Researcher: How can a nanobody grip a site where charged helices lie beside nonpolar side chains and exposed backbone? The target is a bacterial DUF302 domain-containing protein.

Target sequence: MNYYFSTTLKNSSFEDVKEKVTEALKQEGFGVLTNIDVKATLKKKIDVDFRPYEILGACNPHFAHKALLAEDKIGIMLPCNVIVEEVKNGDIIVSAVDPIASMGAVENNSLEDIAKEVQQKLKRVIDSL

Starting nanobody: QLQLVESGGGLVQPGGSLRLSCEASGSIDSSHIMAWYRQAPGKQRELVAWIPYSGDPDYADSVKGRFTISRDNAKNTVYLQMNSLRPEDTAIYYCAADELGYGEFEFHWGKGTPVTVSS

Modeller: The structures and shifts in binding are all computed, not measured. Numbering runs sequentially along each chain, without an antibody scheme. Every change is made to the best nanobody so far, the template.

Researcher: Is p.Pro52Ser in CDR2 a good or bad idea for binding?

Modeller: A bad idea; predicted binding drops. Pro52 rests against target Glu28. The serine design cannot be placed reliably, so it is only a guess that the loop needs proline's rigidity.

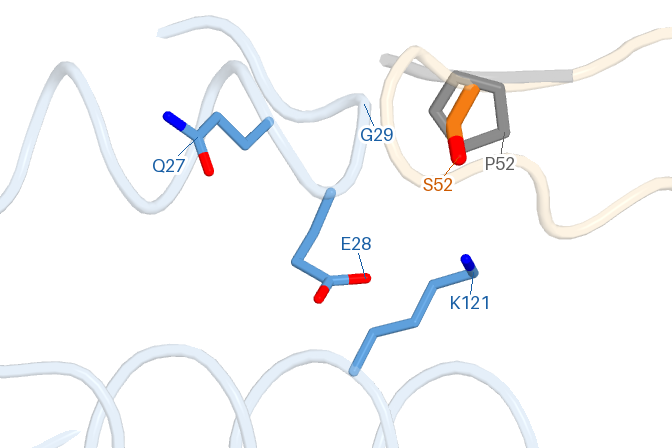
p.Pro52Ser near target Glu28, with the old side chain gray, the new one orange and target residues blue. These views use one predicted model apiece and draw its polar contacts as dashes; the text counts only contacts that most of the models share.

Researcher: Judge p.Tyr102Pro in CDR3: does binding drop?

Modeller: No, it is predicted to climb, and this becomes the template. Tyrosine lay against target Val32 and hydrogen-bonded to target Asn35; proline only grazes Val32. The contacts don't explain the gain, though proline may stiffen the loop usefully.

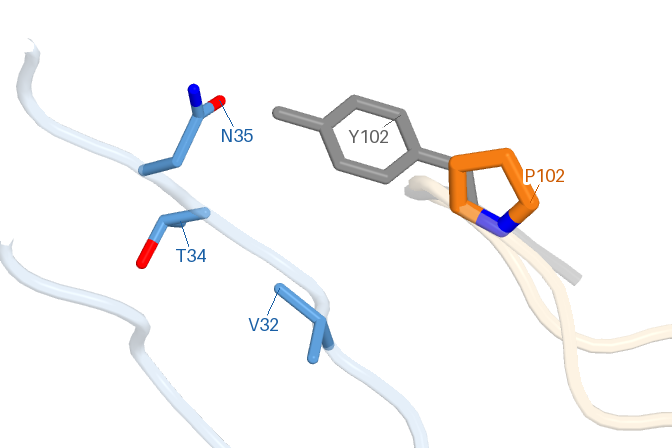
p.Tyr102Pro near target Val32 and Asn35.

Researcher: Give me a call on p.Asp98Val in CDR3: keep, cut or indifferent?

Modeller: Keep; modelled binding improves. Either residue just brushes target Pro61 and His62, but binder Tyr37 gains a hydrogen bond to that histidine. Removing a charge may make this patch easier to bury.

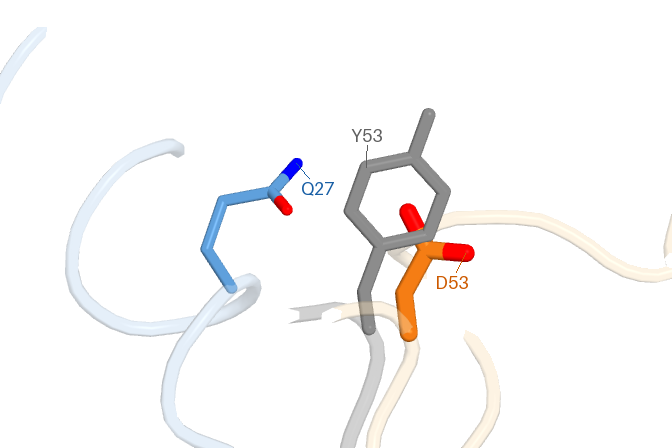
p.Asp98Val near target Pro61 and His62.

Researcher: What happens if I introduce p.Tyr53Asp in CDR2?

Modeller: Predicted binding decreases sharply. The tyrosine lies against target Gln27, offering a broad surface that a short carboxylate probably cannot replace. The new design's placement is uncertain, so that explanation is tentative.

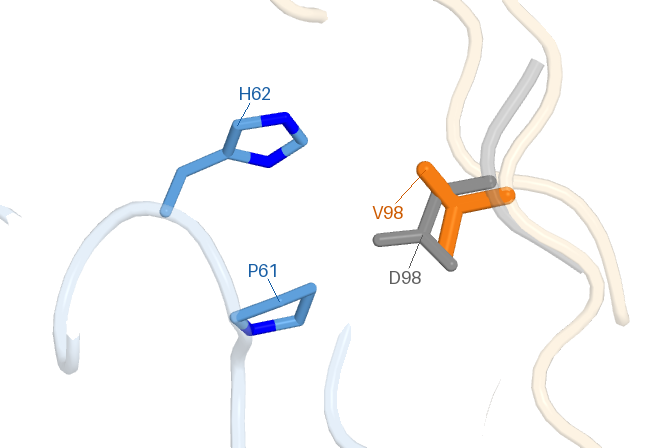
p.Tyr53Asp near target Gln27.

Researcher: And p.Ser54Tyr next door, good idea or bad?

Modeller: Bad; computed binding drops steeply. Serine hydrogen-bonds to target Glu28 and the backbone of target Gln27. Tyrosine leans on Gln27, keeping only the bond between backbones, while binder Asp56 loses its salt bridges to target Lys121 and Arg124. The bulky ring probably displaces the loop.

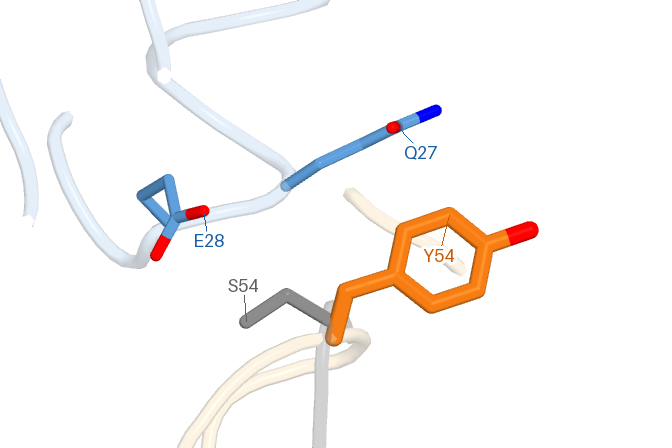
p.Ser54Tyr near target Gln27 and Glu28.

Researcher: Take p.Ile33Leu in CDR1, p.Asp58Gly in CDR2 and p.Phe107Val in CDR3 together. Does binding drop?

Modeller: No, predicted binding climbs, and all three enter the template. Leu33 retains isoleucine's contact with target Pro61 and His62, but not Gly29. Gly58 gives up a salt bridge to target Lys66 and escapes the like charge of target Glu117. Val107 loses a glancing contact with target Pro61.

In the binder's framework, Asp61 now pairs with target Lys66, although binder Lys64 also approaches that positive charge. Binder Tyr37 loses its hydrogen bond, and binder Trp50 leaves target Asn60. No single change can take the credit.

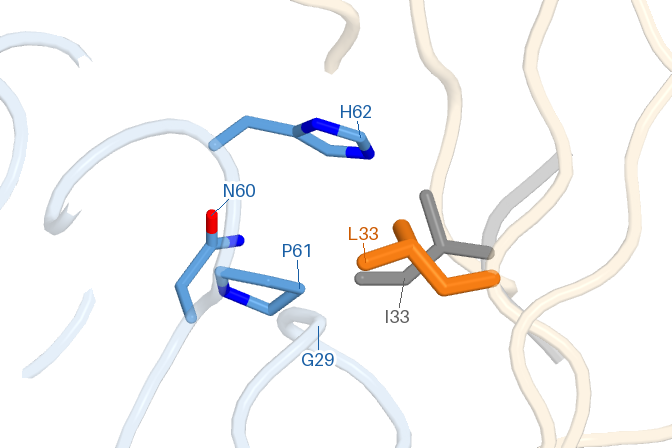
p.Ile33Leu near target Gly29, Pro61 and His62.

Researcher: On this template, is p.Pro52Ser one to keep or cut?

Modeller: Cut; modelled binding worsens greatly. Serine still meets target Glu28, but hydrogen bonds vanish between binder Ser54 and that glutamate, and between binder Asp56's backbone and target Lys121. This suggests proline holds its neighbours in position.

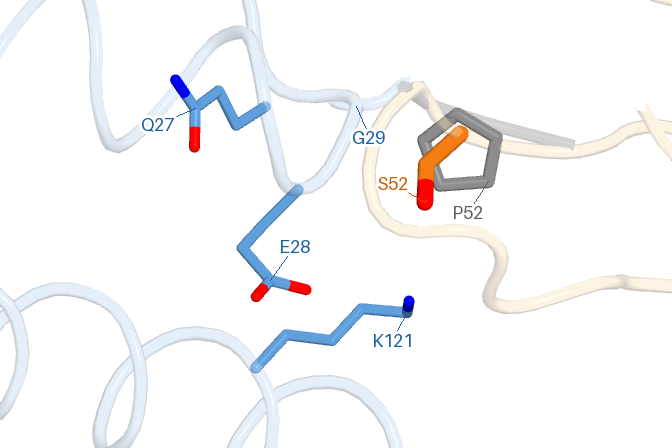
p.Pro52Ser near target Glu28 and Lys121.

Researcher: Suppose I introduce p.Asp29Ser in CDR1. What happens?

Modeller: Binding is expected to stay put, and the template stands. Neither residue makes lasting contact with the target.

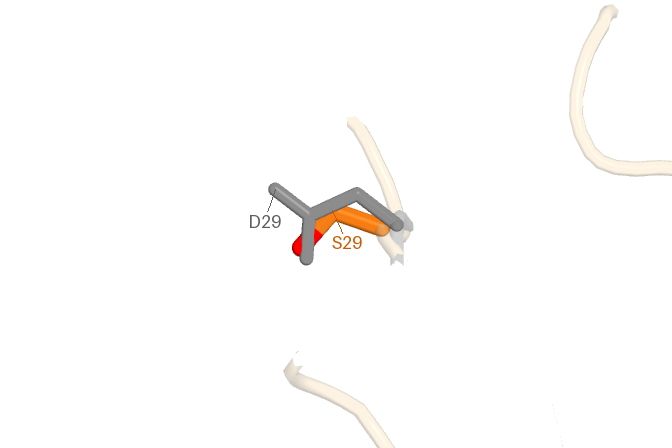
p.Asp29Ser, with no target residue close enough to draw.

Researcher: Is p.Leu33Glu in CDR1 a good idea or a bad one?

Modeller: A bad one; predicted affinity plunges. Glutamate hydrogen-bonds to target Asn60 and His62 but loses leucine's contact with target Pro61. Despite new contacts elsewhere, binder Trp50 parts from target Lys121, and binder Leu100 from target Gly31. The added bonds probably cannot repay the cost of stripping water from a charge.

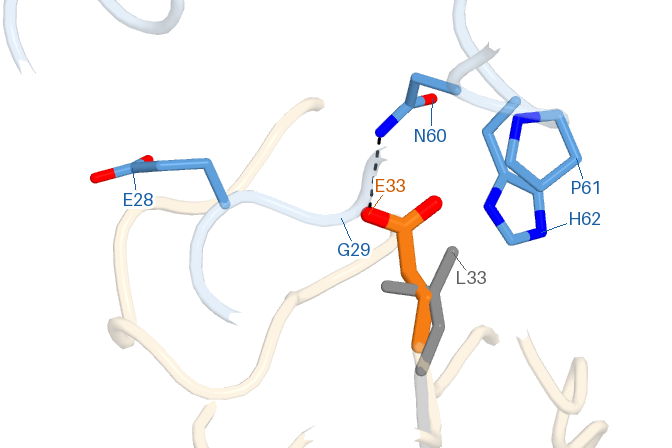
p.Leu33Glu near target Asn60, Pro61 and His62.

Researcher: Judge p.Pro52Asp in CDR2: does binding fall?

Modeller: Yes, a long way in the prediction. Aspartate gains a salt bridge to target Lys121 but puts negative charge against target Glu28. The neighbouring hydrogen bonds lost with serine go again, as does binder Trp50's contact with Lys121. Loop shape again seems important, perhaps with repulsion added.

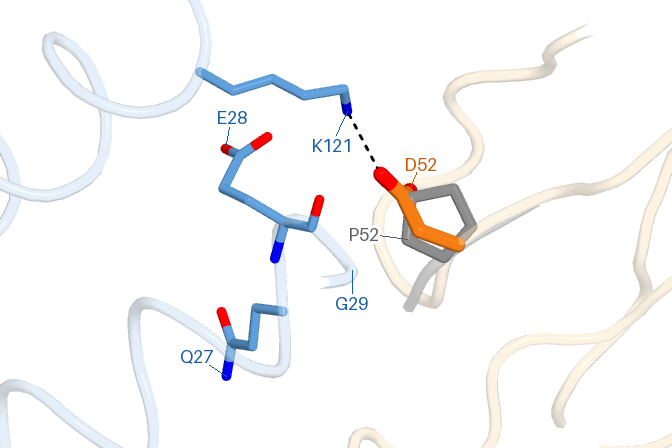
p.Pro52Asp near target Glu28 and Lys121.

Researcher: Your call on p.Gly103Ser in CDR3: keep, cut or indifferent?

Modeller: Indifferent; computed binding is flat, so glycine stays. Its backbone hydrogen-bonds to that of target Val32, whereas serine only skims target Val32 and Leu33. The contacts don't reveal why losing the bond is tolerated.

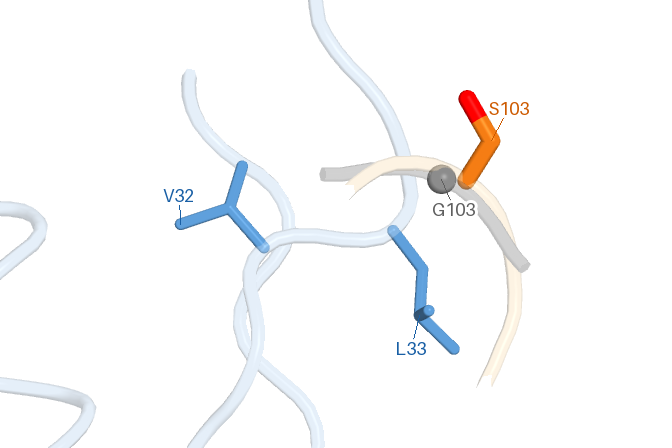
p.Gly103Ser near target Val32 and Leu33.

Researcher: What would p.Leu100Phe in CDR3 do?

Modeller: Predicted binding stays put, and leucine remains. It covers target Lys26, Gly29 and Gly31; phenylalanine also reaches target Phe30. Leucine apparently supplies enough nonpolar surface already.

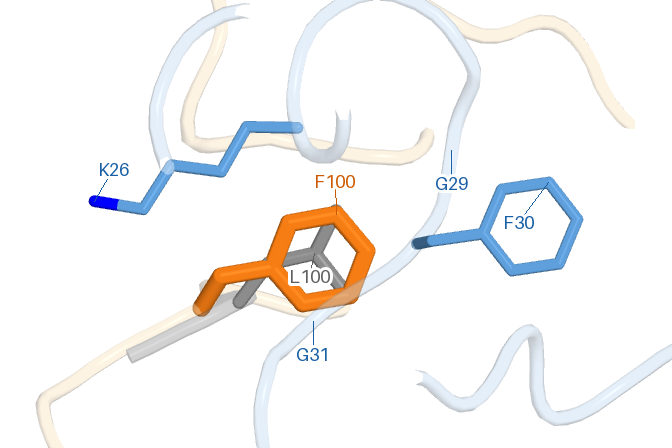
p.Leu100Phe near target Lys26, Gly29, Phe30 and Gly31.

Researcher: How about p.Leu33Gln in CDR1, good idea or bad?

Modeller: Bad; modelled binding drops. Like glutamate, glutamine hydrogen-bonds to target Asn60 and His62 and lets go of target Pro61, which binder Leu100 now touches. Binder Trp50 again leaves target Lys121. Since glutamine is neutral, polarity itself seems unwelcome here, with charge a further penalty.

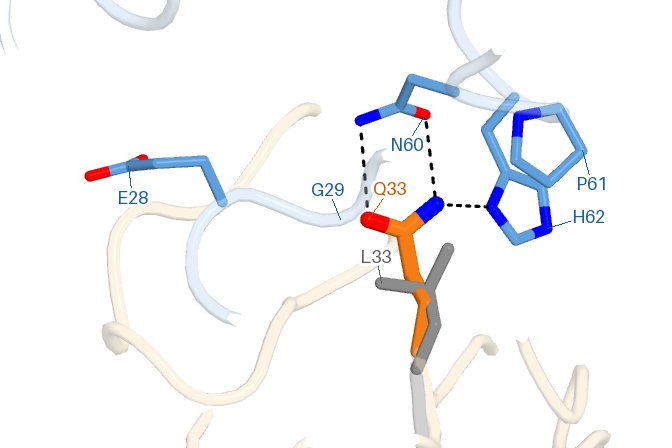
p.Leu33Gln near target Asn60, Pro61 and His62.

Researcher: Does binding drop with p.Ser54Glu in CDR2?

Modeller: Yes, it is predicted to. Glutamate rests on target Gln27 and keeps the bond between backbones, but serine's side-chain hydrogen bonds go. Target Lys121 also loses its salt bridge with binder Asp56 and its contact with binder Trp50. As with tyrosine, a larger residue seems to fit poorly.

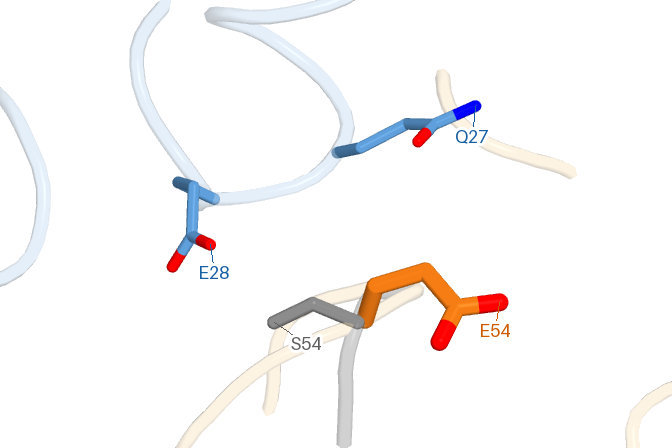
p.Ser54Glu near target Gln27 and Glu28.

Researcher: Keep, cut or indifferent on p.Gly101Leu in CDR3?

Modeller: Indifferent; expected binding is flat, so the template is unchanged. Both residues merely graze target Val32, and the added side chain finds no new partner.

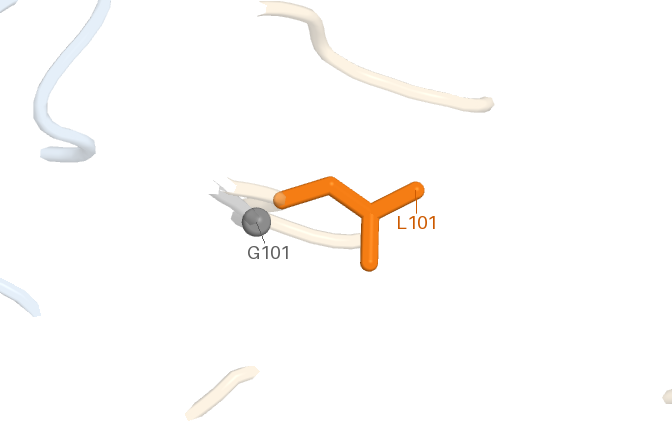
p.Gly101Leu, with no target residue close enough to draw.

Researcher: If I introduce p.Phe105Tyr in CDR3, what happens?

Modeller: Predicted binding decreases. Phenylalanine nestles against target Gly31, Leu33, Cys59 and Pro61. Tyrosine hydrogen-bonds to the backbones of target Gly31 and Cys59 but loses the close fit against Cys59. Burying its hydroxyl may cost more than those bonds return.

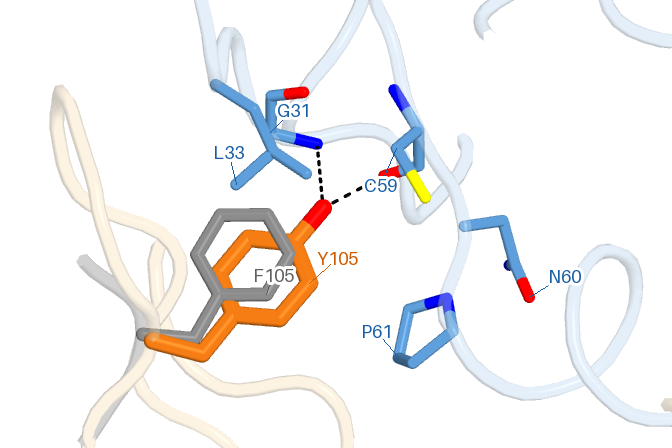
p.Phe105Tyr near target Gly31, Leu33, Cys59 and Pro61.

Researcher: Which design ranks highest overall?

Modeller: The one carrying p.Ile33Leu, p.Asp58Gly, p.Asp98Val, p.Tyr102Pro and p.Phe107Val. It is predicted to bind far better than the start, and its interface is modelled with confidence.

Its sequence: QLQLVESGGGLVQPGGSLRLSCEASGSIDSSHLMAWYRQAPGKQRELVAWIPYSGDPGYADSVKGRFTISRDNAKNTVYLQMNSLRPEDTAIYYCAAVELGPGEFEVHWGKGTPVTVSS

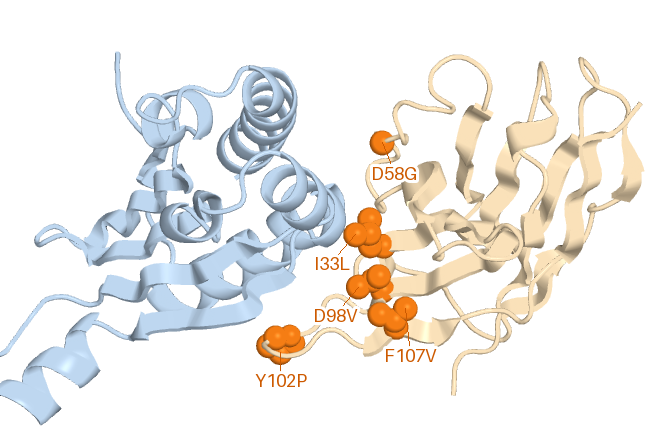
The whole final complex, with the target pale blue, the binder pale orange and side chains that differ from the start as orange spheres.

Researcher: So what does this target want from a binder?

Modeller: The predictions favor nonpolar side chains around target Pro61 and His62: leucine at binder position 33, phenylalanine at 105 and valine over aspartate at 98. Binder Tyr37, Leu47 and Trp50 also surround that histidine, though none is varied here.

Against target Gln27 and Glu28, they favor a CDR2 with rigid Pro52, aromatic Tyr53 and small, hydrogen-bonding Ser54, which leaves binder Asp56 paired with target Lys121 and Arg124. In CDR3, proline is preferred to tyrosine at 102, and leucine or phenylalanine serves at 100. Binder positions 29, 101 and 103 tolerate the changes tried.

They argue against polar residues at binder position 33, a hydroxyl on the ring at 105, bulk at 54, aspartate at 53 and replacing Pro52. In these models, a new hydrogen bond or salt bridge does not make up for disturbed packing or lost contacts nearby.